The target is a protein from Pleosporales fungi with an RlpA-like double-psi beta-barrel domain, and the sequence used here may be just one domain of it. Its binding site combines beta strands with neighbouring loops and short helical stretches.

Target sequence: MLILLRGPKVFNTSADGNLSGDLTYYDPGLGACGQTHTENDAIVAVSHIRFDAAGGANPNNNPLCNKKIRIIRNGHAVDVTVVDRCTGCKQDDLDVSMAVFKSLADVDAGRVSTTWSWL

The starting design is a 63-residue minibinder: MEKIKIGNLIITLKPYKKGIILGYVKEKGSNHAQILPVKSENKTLKEIFKETLEKYLERIKDV

Structure prediction before any mutation:
Amino acid sequence: MLILLRGPKVFNTSADGNLSGDLTYYDPGLGACGQTHTENDAIVAVSHIRFDAAGGANPNNNPLCNKKIRIIRNGHAVDVTVVDRCTGCKQDDLDVSMAVFKSLADVDAGRVSTTWSWL
Amino acid sequence: MEKIKIGNLIITLKPYKKGIILGYVKEKGSNHAQILPVKSENKTLKEIFKETLEKYLERIKDV
Repeated sequence: MLILLRGPKVFNTSADGNLSGDLTYYDPGLGACGQTHTENDAIVAVSHIRFDAAGGANPNNNPLCNKKIRIIRNGHAVDVTVVDRCTGCKQDDLDVSMAVFKSLADVDAGRVSTTWSWL
Repeated sequence: MEKIKIGNLIITLKPYKKGIILGYVKEKGSNHAQILPVKSENKTLKEIFKETLEKYLERIKDV
């Protein structure tokens, strides 16, 4: 069986992000950027505040779609792709797939603090 | 898999590991569900649904 399993890649860092917010996780599907994703993808929904401020009428063409973010927590980092809009987020909160959340925290924590940067 | 409807919300409970249940909360017509972990030890099913709803409402009240 030859399987190339690609989940989030976690790496060590001494850096912090220049933005701070809460990290949560959600059950993905068809996202605001027009593509469908699953819980195993390295993806993020950014706040509706940031998403809507950046974009025009068609969310699939939002400038934030497919941009990369580095999320940092407790010396670990993971890079994710913006695919969606989070309606329950404050401005700098991030809502990620379960695979991304597991790489940075225990699932039973539910909501944790993080720092992050645009890449 | 246990499910209830409360107004415009659909709450589904999925076991995750011993003592932890994941509450999935979806608004009708939405493509997304919020996921809220709930400790399940020594709790009835009704208590777990109630706690899931409470965590969901707390998550959204500041937005």

All structures and outcomes here are computed, so any statement about binding is a prediction with no measured affinity behind it.

At the outset, the binder's fourth strand lies along target Y25, Y26 and D27, with a backbone hydrogen bond from binder A33 to target D27. Each variant is made from the best design so far, called the template, and compared with it. Substitutions are always in the binder.

Problem: What does K46→I do in the binder's helix?

Solution: The variant is level with the template in silico. Neither lysine nor isoleucine makes a lasting contact with the target, which may be why losing the charge matters so little. K46 stays.

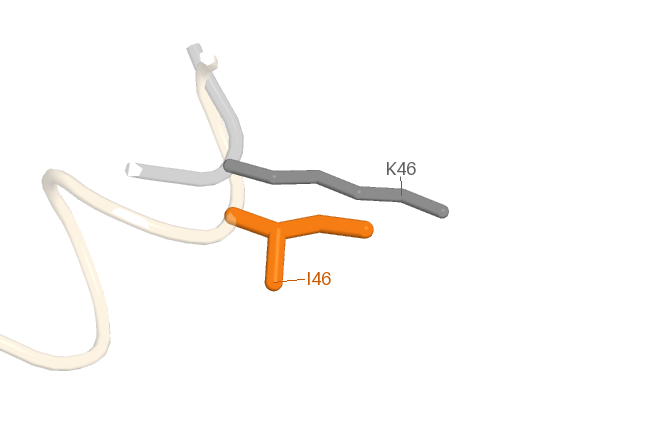
K46→I, with the old side chain gray and the new one orange; target residues, blue in these close-ups, are too distant to appear here. Only one of the repeated predictions is pictured each time, with dashes for its possible hydrogen bonds; the text goes by what most predictions agree on, which may be fewer bonds.

Problem: How do Y16→W in the second strand and D62→I near the C-terminus fare together?

Solution: The pair underperforms badly in silico and is discarded. In the template, Y16 rests against target V107 and D62 grazes target K90, but the variant has no reliably modelled placement. The larger ring may fit poorly, or the acid may be needed near the lysine; the two effects cannot be separated.

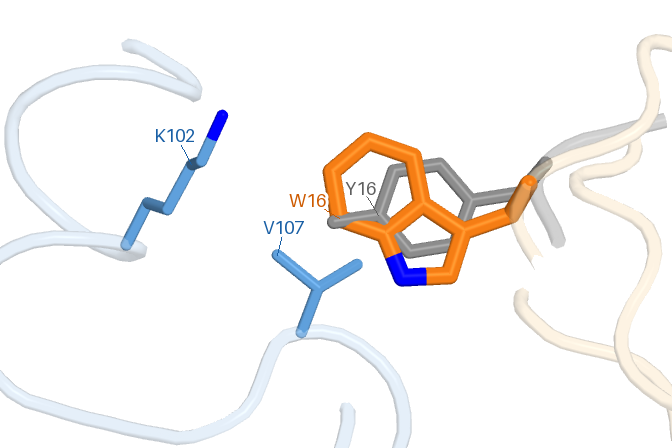
Y16→W with target K102 and V107.

Problem: What follows from N31→D in a loop, combined with R59→K in the helix?

Solution: In silico, the variant ties with the template, which stands. N31 only brushes target D27, G29 and L30, whereas the aspartate settles against G29 and L30. R59 lies on target T24, near the like charge of target R111; the lysine instead hydrogen-bonds to the backbone of target Y25. Binder K17 also forms a salt bridge with target D108, yet these changes bring no net gain.

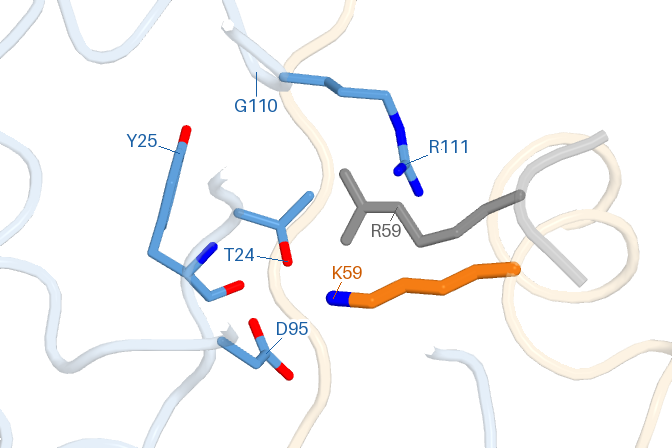
R59→K with target T24, Y25, D95, G110 and R111.

Problem: Does V63→P, at the binder's C-terminus, make a difference?

Solution: Performance in silico is essentially unchanged, and valine is kept. V63 sits against target G88 and C89, while proline only skims target H48, T87, C89 and K90. The bridge from binder K17 to target D108 appears again. Close packing at this tip seems dispensable.

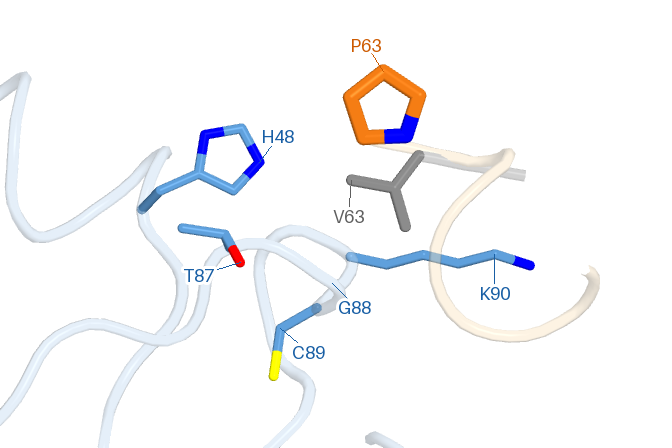
V63→P with target H48, T87, G88, C89 and K90.

Problem: What happens with Y24→I in the third strand and R59→I in the helix?

Solution: This variant underperforms by a wide margin in silico and is dropped. Y24 had covered target D27 and R59 had met target T24, but no dependable complex is now predicted. Isoleucine lacks the reach and polar end of both residues, though either substitution, or the combination, could be responsible.

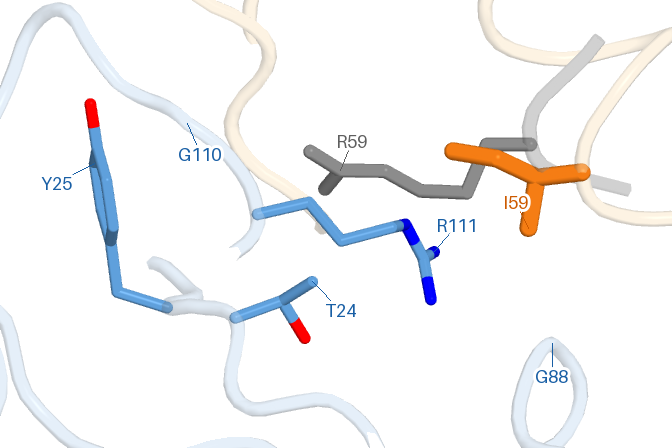
R59→I with target T24, Y25, G88, G110 and R111.

Problem: How does the charge reversal K17→E in the second strand turn out?

Solution: It neither outperforms nor underperforms in silico, so K17 remains. The template's lysine only grazes target D108, and the glutamate holds no stable contact. Elsewhere, binder D62 forms a salt bridge with target K90. A positive charge at position 17 appears optional.

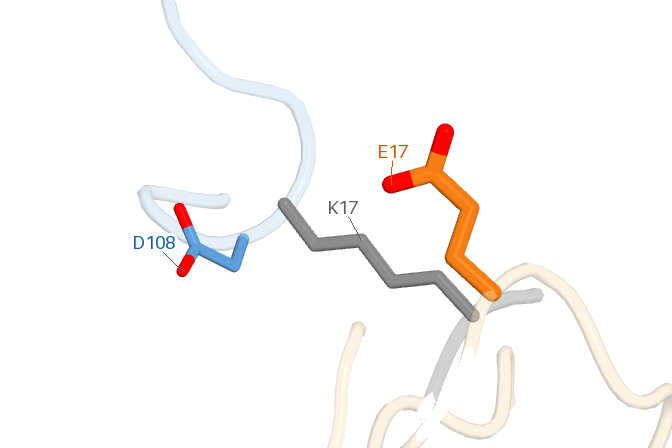
K17→E with target D108.

Problem: What comes of I35→P in the fourth strand, together with V63→I?

Solution: The result is severe underperformance in silico, and neither is adopted. I35 had nestled against target Y25, Y26 and D27, and V63 against target G88 and C89; the variant cannot be placed with confidence. Proline lacks a backbone NH and disrupts strands, making it the likelier cause, although it is not tested alone.

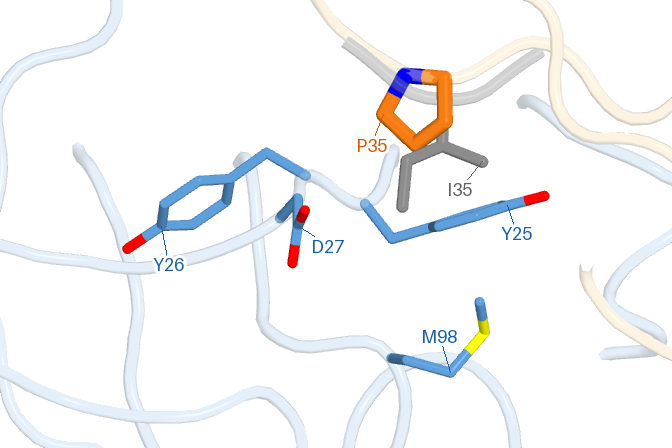
I35→P with target Y25, Y26, D27 and M98.

Problem: What is the effect of L22→V in the third strand?

Solution: Valine underperforms sharply in silico, so leucine stays. L22 makes only glancing contact with target Y25, M98 and V107, yet shortening it leaves no trustworthy binding pose. Such light contacts hardly explain the loss. Perhaps leucine's length seals a hydrophobic patch or supports the binder's own fold.

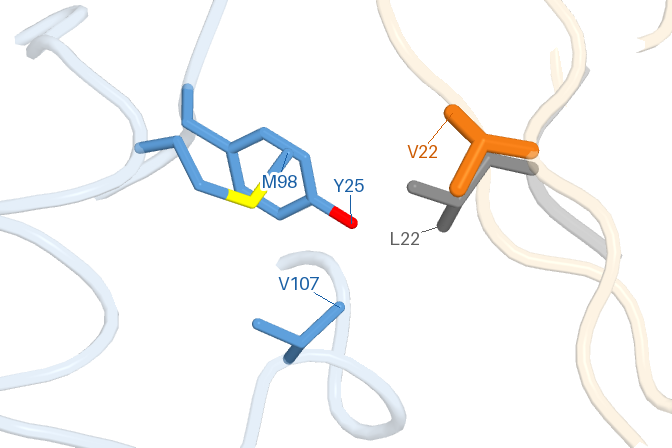
L22→V with target Y25, M98 and V107.

Problem: How does P37→H, further along the fourth strand, compare?

Solution: The variant matches the template in silico and does not replace it. Histidine keeps proline's contact with target D108 and G110 and adds a hydrogen bond to target Y25, but the binder shifts. Binder Y16 leaves target V107 to hydrogen-bond with target D108, binder K17 bridges to that same acid, and binder E27 meets target T87. Meanwhile, binder I20 comes off target D108, and binder H32 loses its bond to the backbone of target L30. Gains and losses seem to cancel.

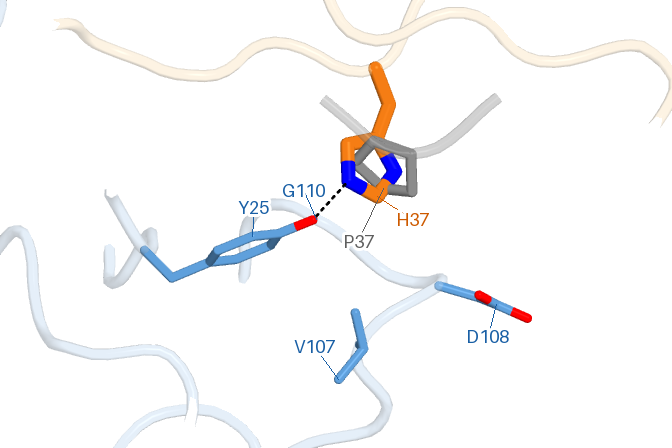
P37→H with target Y25, V107, D108 and G110.

Problem: What does an aromatic C-terminus, V63→Y, bring?

Solution: Tyrosine underperforms in silico and is set aside. It retains valine's contact with target G88 and C89 and extends to target K90. Binder L22 also closes on target V107, and binder K17 pairs with target D108. The added contacts do not account for the decline, though the ring may be too bulky for this loop.

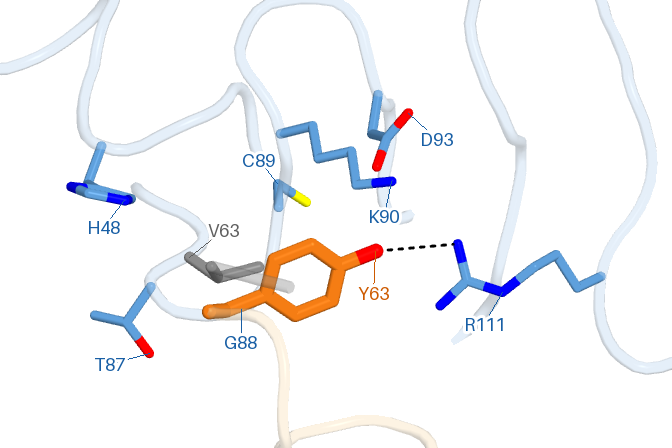
V63→Y with target H48, T87, G88, C89, K90, D93 and R111.

Problem: How does the binder respond to I20→D in the third strand and I35→R in the fourth?

Solution: It underperforms heavily in silico, and both isoleucines are retained. I20 had lain against target D108 and I35 against target Y25, Y26 and D27; now no convincing pose emerges. Aspartate could repel target D108, and arginine could be costly to bury beside the tyrosines, but their shares are unknown.

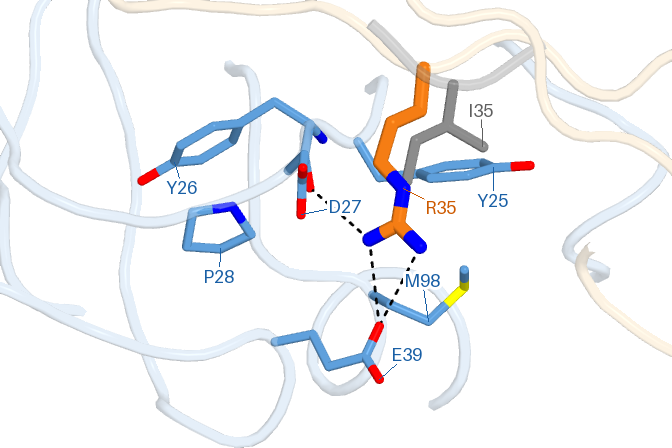
I35→R with target Y25, Y26, D27, P28, E39 and M98.

Problem: What about P37→R?

Solution: In silico, arginine underperforms proline and is not kept. It hydrogen-bonds to target Y25 and forms a salt bridge with target D108, but gives up proline's contact with target G110. The binder moves much as it does with histidine, losing the same contacts from its Y16, I20 and H32. Its K17, E27 and H32 newly engage target D108, T87 and C86, respectively. Since proline and histidine both cover target G110, a compact ring may suit this spot better than a long, charged chain.

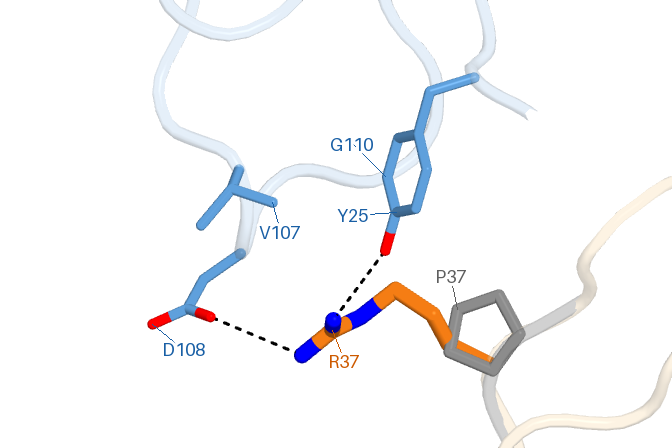
P37→R with target Y25, V107, D108 and G110, the old binder overlaid on the new pose.

Problem: Where does an acidic C-terminal side chain, V63→E, leave the design?

Solution: This variant underperforms the template in silico, and valine remains. Glutamate touches target G88 but loses target C89, and it makes no salt bridge to target K90. The link between binder K17 and target D108 recurs. With proline tolerated and both tyrosine and glutamate unfavorable, position 63 seems to prefer a small nonpolar residue.

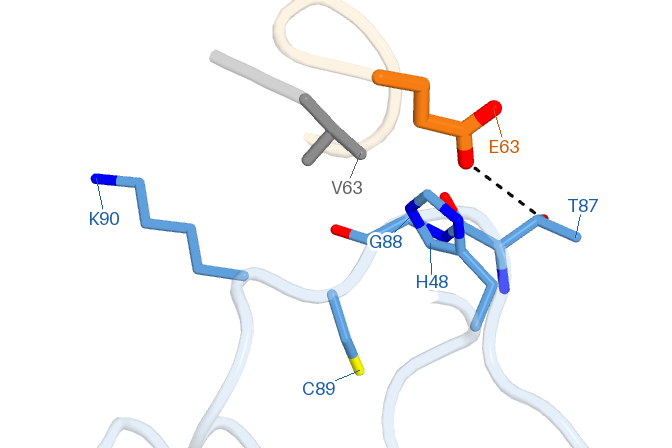
V63→E with target H48, T87, G88, C89 and K90.

Problem: What does Q34→H do in the fourth strand?

Solution: Histidine outperforms by a large margin in silico, and this variant becomes the template. Glutamine grazes target D95, while histidine lightly touches target T87, G88 and D95. Binder N31 settles on target L30 and binder K17 bridges to target D108, as binder H32 releases the backbone of target L30. These modest changes do not explain so large a gain. Possibly the rigid, polar ring fits beside target D95 better than a flexible amide.

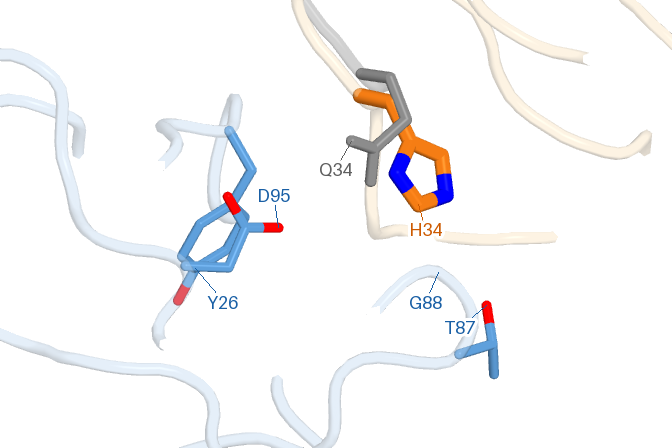
Q34→H with target Y26, T87, G88 and D95.

Problem: With H34 in place, how does K55→E in the helix fare?

Solution: It outperforms the template in silico and is carried forward. Neither side chain has a persistent target contact, so the effect is presumably indirect, through charge balance or the seating of the helix. Binder H34 now rests on target G88 and hydrogen-bonds to target D95, and binder R59 bonds to the backbone of target G110.

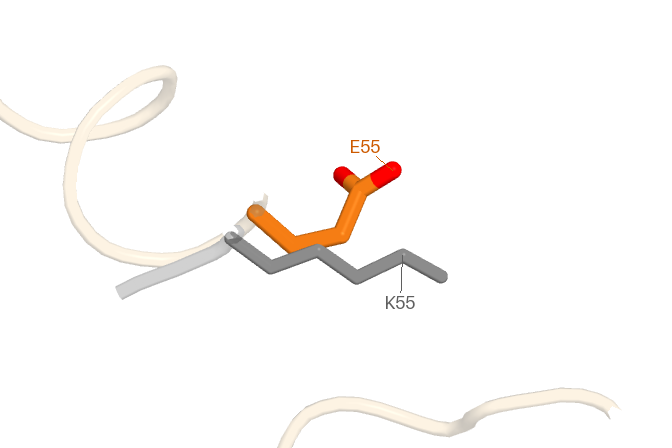
K55→E, with no target residue near enough to be drawn.

Problem: What changes with R59→M?

Solution: The two designs perform alike in silico, so the template holds. Arginine contacts target T24 and R111 and bonds to the backbone of target G110, whereas methionine keeps only the contact with R111. Relief from neighbouring positive charges may offset the lost interactions.

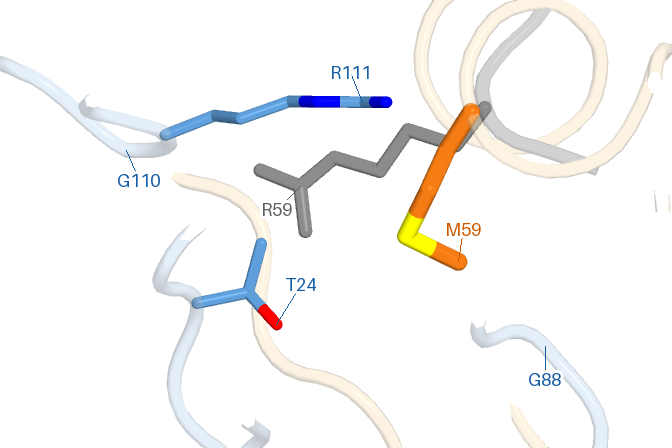
R59→M with target T24, G88, G110 and R111.

Problem: How do I20→L and R59→W perform together?

Solution: The pair outperforms in silico, giving a new template. Leucine lies against target D108 as isoleucine did. Tryptophan leaves arginine's partners, target T24, G110 and R111, and lies on target C86 and G88, where a flat ring may suit the exposed backbone. Binder H34 trades target G88 for target T24 and a hydrogen bond to the backbone of target Y25. Binder K17 loses its bridge to target D108, and binder V63 slips off target C89. The contacts change more around tryptophan, but neither substitution can be credited alone.

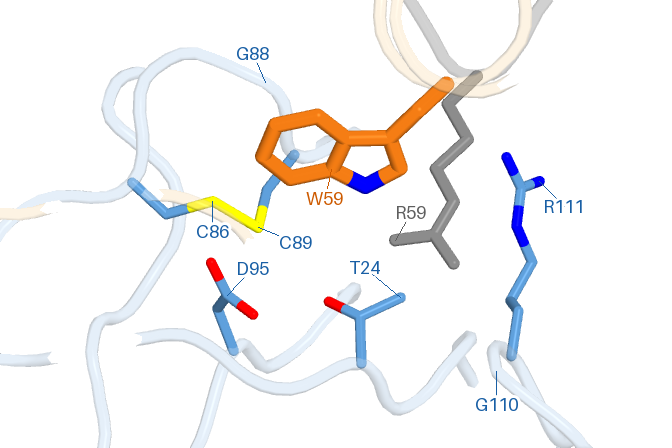
R59→W with target T24, C86, G88, C89, D95, G110 and R111.

Problem: What happens when Y24→T shortens a side chain in the third strand?

Solution: Threonine keeps pace with tyrosine in silico, and Y24 is retained. Tyrosine's packing against target D27 dwindles to a light touch, while binder Y16 gains contact with target M98. The aromatic ring seems unnecessary in this template.

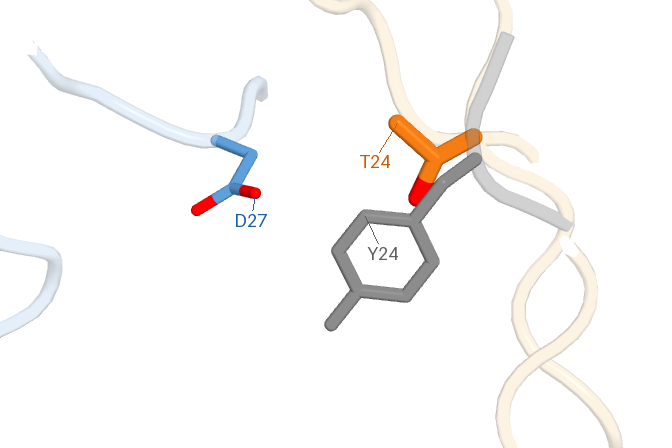
Y24→T with target D27.

Problem: What results from L20→Q together with I60→P in the helix?

Solution: The variant underperforms greatly in silico and is rejected. Glutamine replaces leucine's packing on target D108 with a hydrogen bond. I60 had grazed target G88, whereas proline lies against target K90 and R111. Binder W59 picks up target T24 and R111, and binder K17 regains target D108. However, binder N31 leaves target L30, and binder H34 loses target T24 and its bond to the Y25 backbone. Proline may distort the helix, or position 20 may need a hydrophobic residue; this pair cannot tell us which.

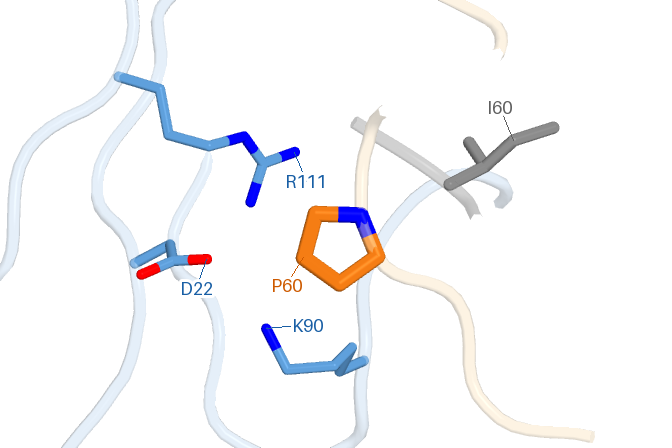
I60→P with target D22, K90 and R111, the old binder overlaid on the new pose.

The best design carries I20→L, Q34→H, K55→E and R59→W. It far outperforms the starting design in silico, and its interface is predicted with confidence.

Final sequence: MEKIKIGNLIITLKPYKKGLILGYVKEKGSNHAHILPVKSENKTLKEIFKETLEEYLEWIKDV

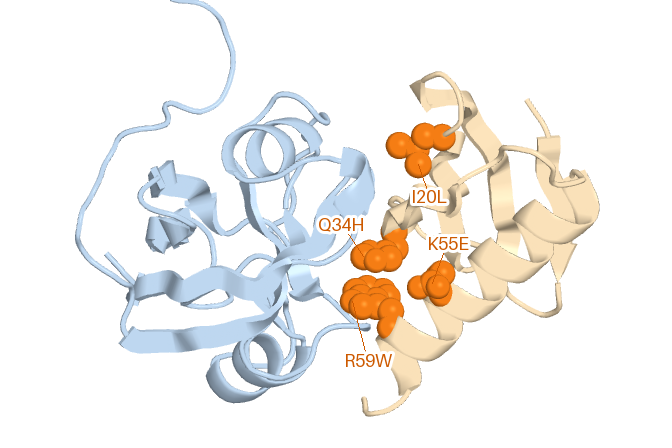
The final complex, with the target pale blue, the binder pale orange and the side chains that differ from the start as orange spheres.

The predictions favor a binder that pairs a strand with the target, here through backbone hydrogen bonds from binder A33 to target D27 and from binder I35 to target Y25. I35 also supplies a hydrophobic side chain against target Y25 and Y26. Histidine at binder position 34 is the strongest single improvement, and in the final model it bonds to target D95 and the Y25 backbone. Nearby, binder H32 rests on target Y26 and P28 and bonds to target D84.

On one flank, the models favor a full-length leucine at binder position 22 and a compact ring at 37, with binder Y16 on target V107 and binder L20 on target D108. On the other, they favor glutamate at binder position 55 and a small nonpolar residue at 63, while binder D62 pairs with target K90. Tryptophan at 59, over target C86 and G88, is supported only in combination with L20. Binder positions 17, 24 and 46 each tolerate a substitution.

The predictions argue against valine at binder position 22, arginine at 37, and tyrosine or glutamate at 63. Less certainly, because these come only in pairs, they disfavor proline at 35 or 60, arginine at 35 and polar residues at 20. An extra salt bridge is no guide by itself, since the one from binder K17 to target D108 appears in variants that outperform, tie and underperform in silico.